Biochemist: The target is cysteine synthase: MIYNGILELIGKTPILKLNNLVSDDNMAAVYVKLEKFNPGGSVKDRAALGMIEKAEKEGLLKKGSIIVEPTSGNTGIGLALIGKLKGYKVIIVMPETMSKERRDLIKAYGAELVLTDGSKGMKGAIEKAVEIAIGDEYFIPQQFENYANPEKHYETTAEEIYKDIPDLDAIVAGVGTGGTLVGISKNLKNKNVQIKTVAVEPFSSPILSGGKPGAHKIQGIGAGFIPGIYDEKYIDEVLKVKDEDALKITKDVAQIEGVLVGISSGAAIYGAIEIAKKLGKGKKVLAIAPDGGEKYISMGIYD

The starting minibinder is: SDEEKLELLRILAKMNEEEANEFFQKLIKENPGSLPKIFDIMKEFVKRGEVSFDDFTDEFWKVFIYHSGYLFE

Folding the sequences together gives this model.
């Protein structure tokens, strides 16, 4: 297969069947959609492309525009990659406390990096981004995430799943913004596909289940608030996952299935295994794995 | 109008955590495109020197950052 440039490789991510970790004949088959295979290393490449395309369509981003994004992670990497390839200047603004790996990746894609006072967190990064973005040539894409992200998953991720596993019985994903599950569920409901959509949240911060916020270790999911994009009519079940269960599955998937994923991926895979036990033999469950584990090795979660 | 926009910003600036959360949840569910418009208004008046980002409470910023998706990388 020959692709016409790297932007055509955004999405079209592979689905891996877990043959070794899930070998009980009485369980449903468990599959994992590996978003680490996006060019920038995460599902956020889809969101970044969606935000840029939406802004281009609306006339907010045009030749000569400068993208300025306050970000703490994967979205910044995606914008650096996509924005530079589309001919935009890209400025990523982030707190100085962010990892060296993230900073190096952004620079490697040719984006300019602006560090802000770590004590001010994301508020400080947002303030600096707005300060830089004075003039009509500047655009801050994050303002579109609430609707560009679900649309991109509706248009791409859902179609890929439908093509690859048309007889899928359940899909399981962690909820950060909810854009992944909402976008997929909306597409499949519009097709009248009978699929169970399962949201995963941290056991210690079960906001979607009606509980109270709390500390947890599953980065990328489990806000202290219900995200505005999250829509209960597109979600059939909410599953609570403990930190230790997510961590164990994350390590097991690396050692037993040979794929290195982040802890939010481990949470989704744990949830998919639990749903697979409930659904039983002959059914098919898909977990969404948002990113790879390579950039987290220095944090010791695989030790 | 400018007066209506400034009045909106004054109301937002004084919201506690619960008020802000209810506002942004409703805004995003009913009209997802309105969050960018609110942020554009904030940026416009800050650039004009009529409002400061520091006029908004820490509670407002906590809620705004969560609903904007900045923390879900």
């Amino acid at each position: 297969m020959i692709y016409n440039g790297i932007l055509e490789l955004i999405g079209k991510t592979p689905i891996l069947k877990l043959n070794n970790l899930v070998s009980d004949d009485n369980m449903a088959a468990v599959y994992v959609k590996l978003e680490k295979f996006n060019p920038g290393g995460s599902v956020k490449d889809r969101a970044a492309l969606g935000m840029i395309e939406k802004a281009e369509k609306e006339g907010l981003l045009k030749k000569g525009s400068i993208i300025v994004e306050p970000t703490s992670g994967n979205t910044g990497i995606g914008l650096a990659l996509i924005g530079k390839l589309k001919g935009y200047k890209v400025i990523i603004v982030m707190p100085e406390t962010m990892s060296k790996e993230r900073r190096d990746l952004i620079k490697a894609y040719g984006a300019e990096l602006v560090l802000t006072d770590g004590s001010k967190g994301m508020k400080g990064a947002i303030e600096k981004a707005v300060e830089i973005a004075i003039g009509d040539e500047y655009f801050i894409p994050q303002q579109f995430e609430n609707y560009a992200n679900p649309e991109k998953h509706y248009e791409t991720t859902a179609e890929e799943i439908y093509k690859d596993i048309p007889d899928l019985d359940a899909i399981v994903a962690g909820v950060g913004t909810g854009g992944t599950l909402v976008g997929i569920s909306k597409n499949l409901k519009n097709k009248n596909v009978q699929i169970k959509t399962v949201a995963v949240e941290p056991f210690s911060s079960p906001i979607l289940s009606g509980g109270k916020p709390g500390a947890h270790k599953i980065q990328g999911i489990g806000a202290g608030f219900i995200p505005g994009i999250y829509d209960e009519k597109y979600i059939d079940e909410v599953l609570k996952v403990k930190d230790e269960d997510a961590l164990k599955i994350t390590k097991d998937v690396a050692q037993i299935e040979g794929v290195l994923v982040g802890i939010s991926s481990g949470a989704a895979i744990y949830g998919a295994i639990e749903i697979a036990k409930k659904l039983g033999k002959g059914k098919k469950v898909l977990a969404i794995a948002p990113d790879g584990g390579e950039k987290y090795i220095s944090m010791g979660i695989y030790d | 109008s400018d007066e209506e926009k400034l009045e909106l910003l004054r109301i937002l600036a004084k919201m506690n955590e619960e008020e802000a959360n209810e506002f942004f949840q409703k805004l995003i569910k009913e009209n997802p495109g309105s969050l960018p418009k609110i942020f554009d208004i904030m940026k416009e008046f800050v650039k004009r020197g009529e409002v400061s980002f520091d006029d908004f409470t820490d509670e407002f910023w906590k809620v705004f950052i969560y609903h904007s998706g900045y923390l879900f990388e």

Structural biologist: Every structure and every effect on binding here is a computed prediction, not a measurement.

Biochemist: In the binder's loops, F53 rests on target E127 and V130, while F72 touches target G176, T177 and A223 and makes a backbone hydrogen bond to K44. Is F53W with F72Y a gain, a loss or neutral?

Structural biologist: A predicted loss, so the starting design remains our template. The variant cannot be placed reliably. Either larger ring might fit poorly, but the pair doesn't reveal which.

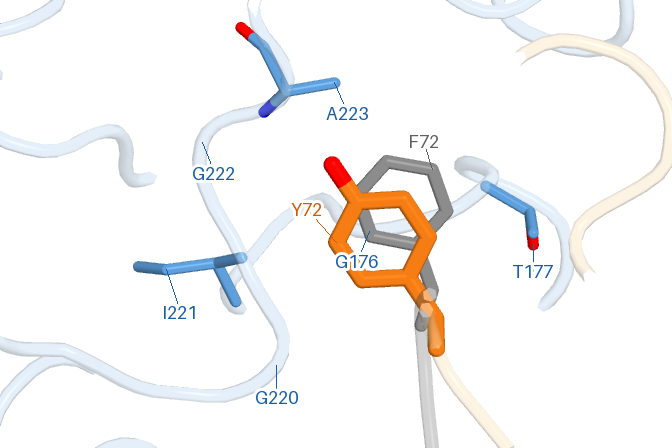
F72Y laid onto the template's pose, with the old side chain gray, the new one orange and target residues, including G176, T177 and A223, blue. Dashes in these pictures mark polar contacts in a single prediction; the description keeps to bonds found in a majority of the models.

Biochemist: Binder Y66, in helix 4, lies against target F225. Would you keep Y66W or drop it?

Structural biologist: Either way; predicted binding hardly shifts, and the template keeps tyrosine. Tryptophan also reaches target A223 and G224, but binder G69 loses its backbone hydrogen bond to target Q142, perhaps offsetting that.

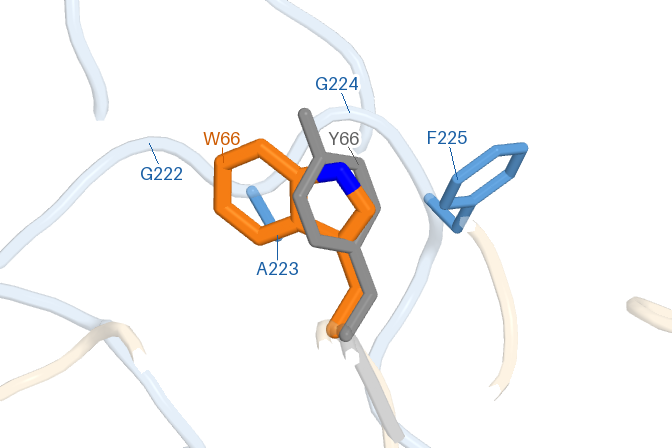
Y66W beside target A223, G224 and F225.

Biochemist: The binder's terminal E73 touches target S72 and G73 and hydrogen-bonds to T71, N74 and T75. What would you expect from E73D?

Structural biologist: Expect stronger binding, probably; this becomes the template. Aspartate keeps those hydrogen-bond partners, and binder F72 gains contact with target G220. The shorter acid may seat the tail more comfortably.

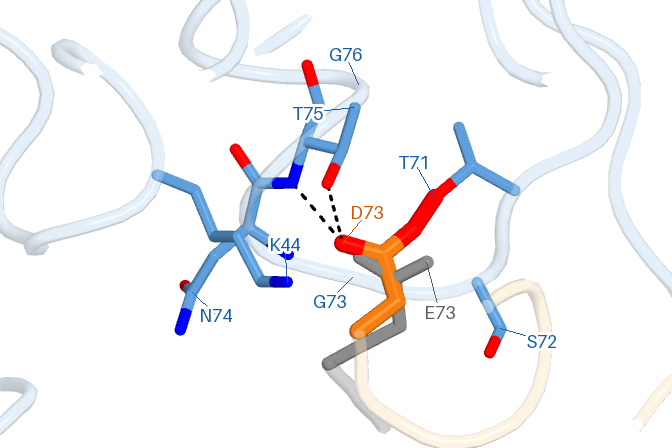
E73D among target T71, G73, N74 and T75.

Biochemist: Binder L35, in helix 3, only grazes target N146. Does L35F make the binder stick better?

Structural biologist: Yes, modelled binding improves, and we carry it forward. The ring meets target F144, while binder P36 reaches target E145 and binder K43 hydrogen-bonds to target Q142. Phenylalanine probably fills space that leucine leaves open.

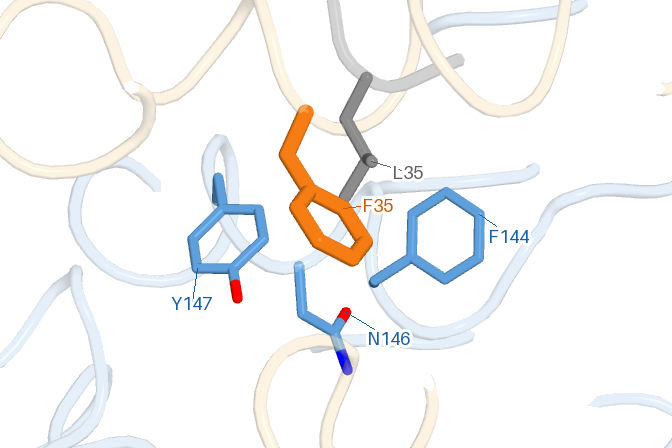
L35F near target F144, N146 and Y147.

Biochemist: Binder D73 now hydrogen-bonds to target T71, N74 and T75 and touches G73 and Q143. Does D73E disrupt association?

Structural biologist: Yes, severely in the prediction, so aspartate stays. No reliable pose emerges. The extra methylene may misalign the carboxylate, though the starting design accommodates glutamate, leaving the size of the drop unexplained.

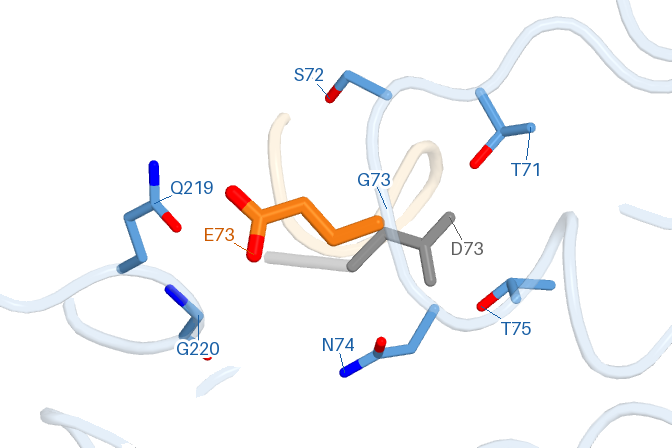
D73E near target T71, N74 and T75.

Biochemist: Binder K47, in helix 3, touches target V130 and I134 and hydrogen-bonds to the backbone of A133. How would you label K47Q?

Structural biologist: A predicted gain, and it joins the template. Glutamine preserves those contacts and adds a hydrogen bond to target V130's backbone. A neutral amide may suit this helix end better, although packing also shifts elsewhere, with binder F35 leaving target F144.

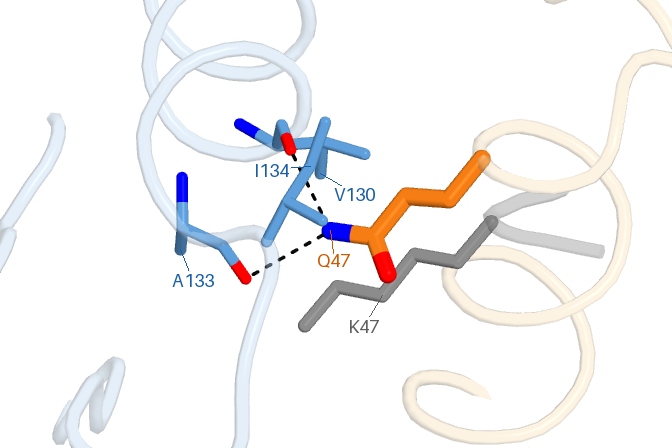
K47Q beside target V130, A133 and I134.

Biochemist: Binder F53 sits against target K123, I126, E127 and V130. Keep or drop F53W on its own?

Structural biologist: Drop it; predicted binding suffers badly. Tryptophan retains target E127 and V130 but loses K123 and I126, suggesting that the larger ring cannot settle along this helix.

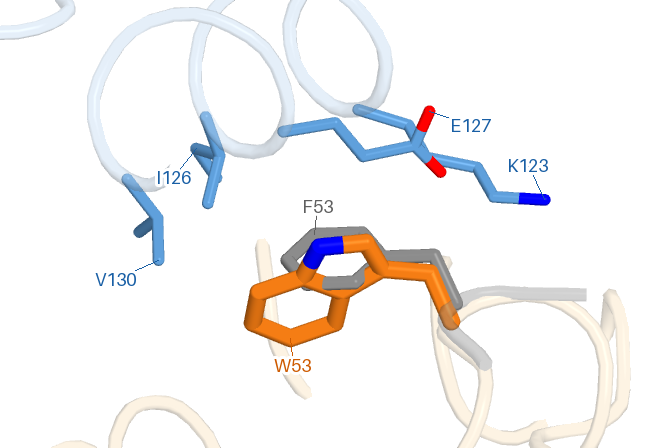
F53W against target K123, I126, E127 and V130.

Biochemist: Binder K62, in helix 4, leans on target F225. What should I expect from K62M?

Structural biologist: Expect roughly unchanged binding, so lysine stays. Methionine only brushes F225, which suggests that neither the charge nor this particular contact matters much.

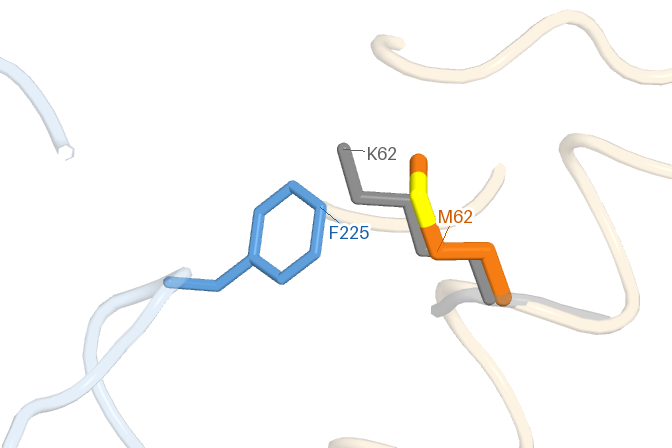
K62M beside target F225.

Biochemist: Binder G69, in the tail loop, scarcely contacts target T177. Does G69L help it stick?

Structural biologist: No, computed binding is far worse, and glycine stays. Leucine contacts target E145, N146 and T177, but binder I28 and P32 both lose target N146. The added bulk may displace them, or the tail may need glycine's flexibility.

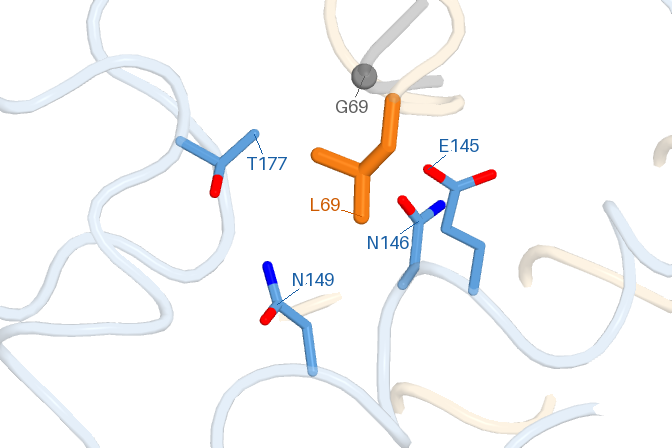
G69L near target E145, N146 and T177.

Biochemist: Binder F39, in helix 3, nestles against target I140 and Q143. Does F39S disrupt association?

Structural biologist: Yes, predicted association is much weaker, so the template stands. There is no dependable pose to inspect, but small, polar serine would plausibly leave a gap where the ring sits.

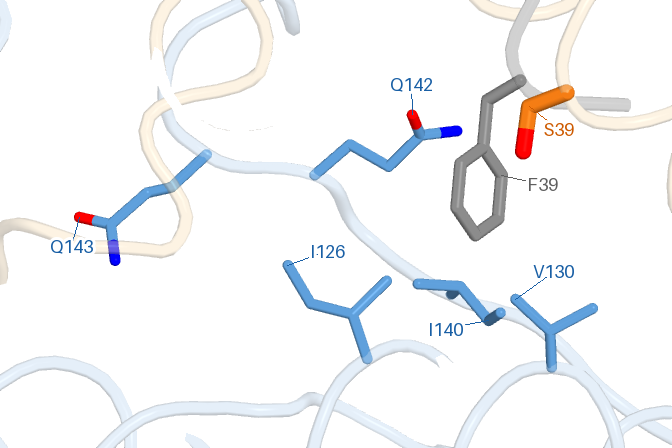
F39S near target I126, V130, I140 and Q143.

Biochemist: Binder Y66 now touches target A223, F225 and P227 and hydrogen-bonds to the F225 backbone. Is Y66R a gain, a loss or neutral?

Structural biologist: A predicted loss, and we leave it out. Arginine keeps only the packing against target F225, while binder E17, N21 and K62 lose theirs. An aromatic ring at binder position 66 seems to organize this patch.

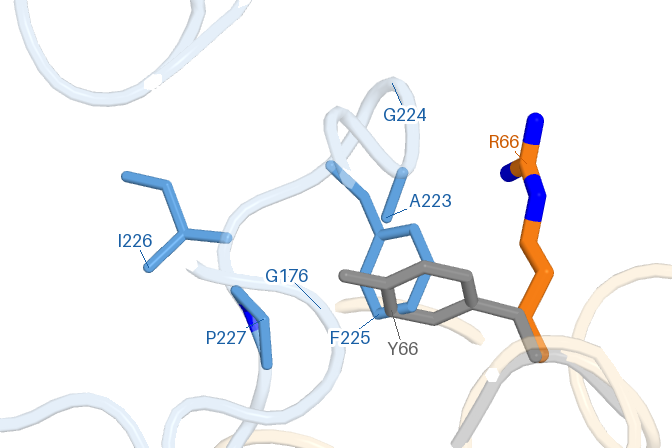
Y66R beside target A223, F225 and P227.

Biochemist: Back at binder F39, against target I140 and Q143, would you keep F39H?

Structural biologist: Drop it; modelled binding falls sharply, and the variant's placement is uncertain. Taken with serine, this suggests that a ring alone is insufficient and the site prefers phenylalanine's hydrophobic bulk.

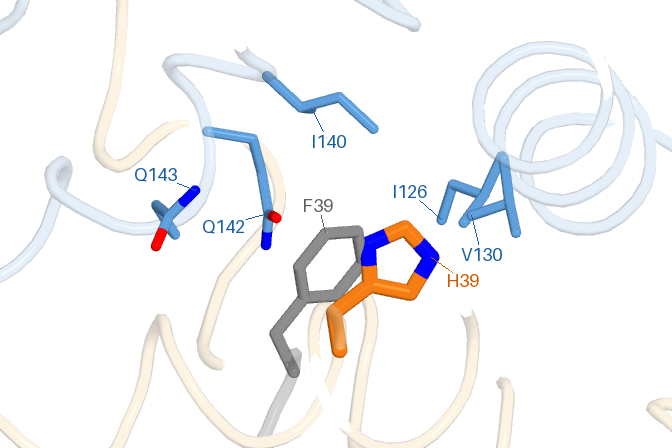
F39H laid onto the template's pose, near target I140, Q142 and Q143.

Biochemist: Binder D40, in helix 3, just skims target Q143, and binder Y66 still contacts target A223, F225 and P227. What would you expect from D40N with Y66F?

Structural biologist: Expect stronger binding, probably; both mutations enter the template. N40 hydrogen-bonds to target Q143. F66 gives up tyrosine's hydrogen bond but keeps the packing and adds target I226. Either the amide pairing or the more hydrophobic ring could be responsible, since neither appears alone.

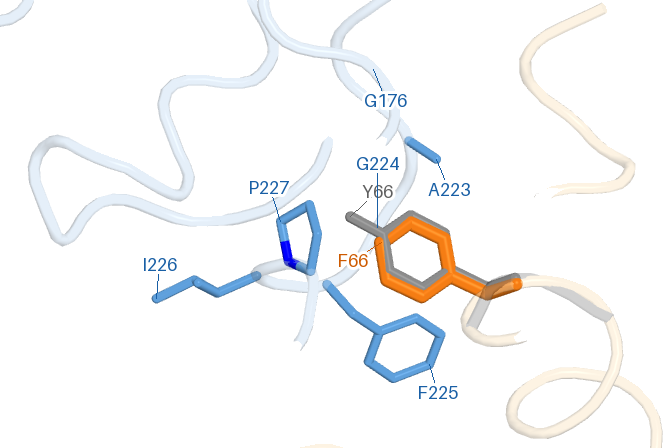
Y66F against target A223, F225, I226 and P227.

Biochemist: Binder E17, in helix 2, touches target F225. Does E17R make it stick better?

Structural biologist: No, predicted binding worsens, so glutamate stays. Arginine still touches F225, so the local contact doesn't explain it. A wider shift might: binder I28, F35 and K62 lose target N146, Q143 and F225, respectively.

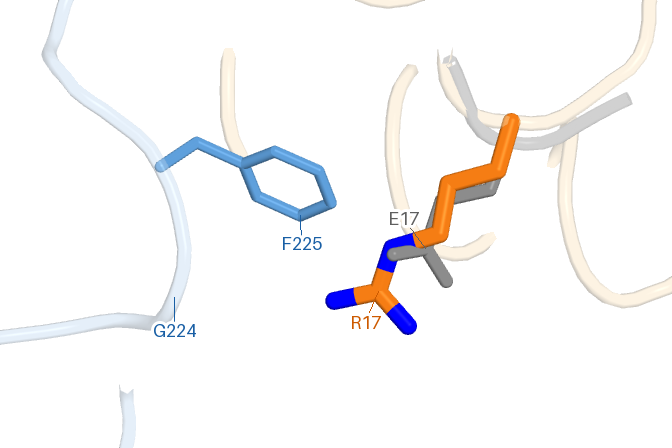
E17R near target G224 and F225.

Biochemist: Binder Q25, also in helix 2, hydrogen-bonds to the backbone of target I226. Does Q25R disrupt association?

Structural biologist: No, modelled association is essentially unaffected, and the template keeps glutamine. Arginine lies against I226 instead, perhaps compensating for the lost bond.

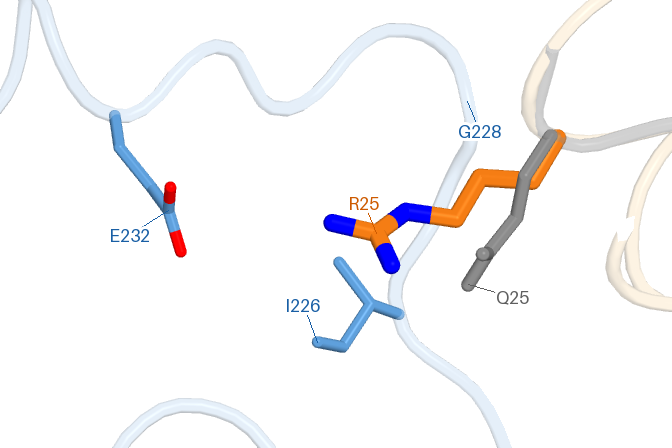
Q25R near target I226, G228 and E232.

Biochemist: Binder S34, in helix 3, has no consistent contact with the target. How would you label S34A?

Structural biologist: Neutral in the prediction, so serine stays. Alanine makes no lasting contact either, which probably explains the indifference.

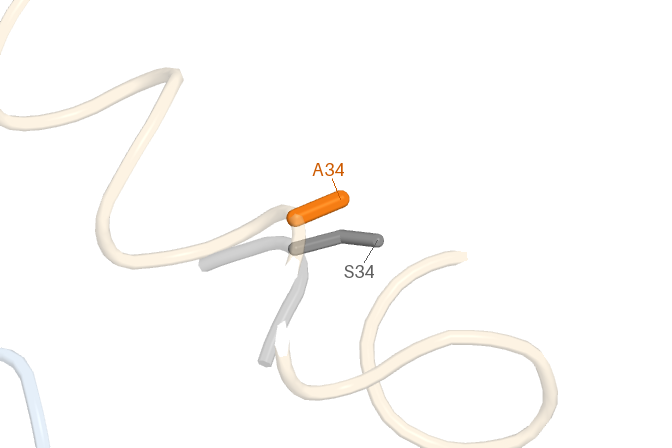
S34A, with no target residue close enough to draw.

Biochemist: Which variant comes out best overall?

Structural biologist: The one carrying L35F, D40N, K47Q, Y66F and E73D. Its interface is confidently modelled, and it is predicted to bind far better than the start.

Its sequence is: SDEEKLELLRILAKMNEEEANEFFQKLIKENPGSFPKIFNIMKEFVQRGEVSFDDFTDEFWKVFIFHSGYLFD

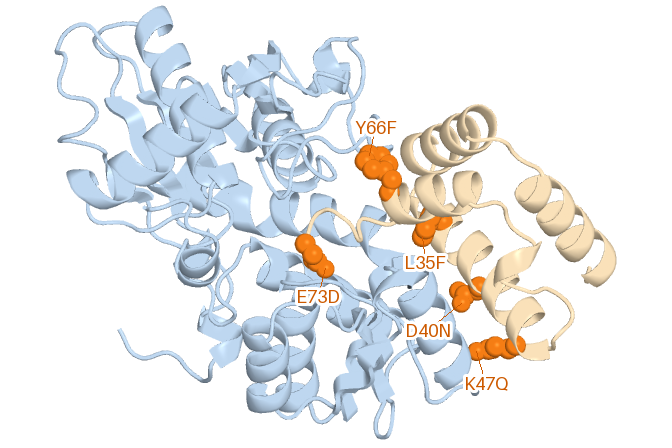
The final complex, with the target pale blue, the binder pale orange and the side chains that differ from the start as orange spheres.

Biochemist: So what does this target want from a binder?

Structural biologist: The predictions favor a short acid at binder position 73, hydrogen-bonded to target T71 and T75. They favor phenylalanine at binder 39, against target I140 and Q143, and at binder 53, along target K123, I126 and E127. Phenylalanine also beats leucine at binder 35, and binder 66 suits an aromatic ring against the target's F225 loop. Among polar contacts, they favor glutamine at binder 47 for the backbone of target V130 and A133, and possibly asparagine at binder 40 for target Q143.

On the binder, positions 25, 34 and 62 tolerate the mutations tried. The predictions argue against lengthening the acid at 73, putting serine or histidine at 39, enlarging 53 to tryptophan, replacing glycine 69 with leucine, or placing arginine at 17 or 66.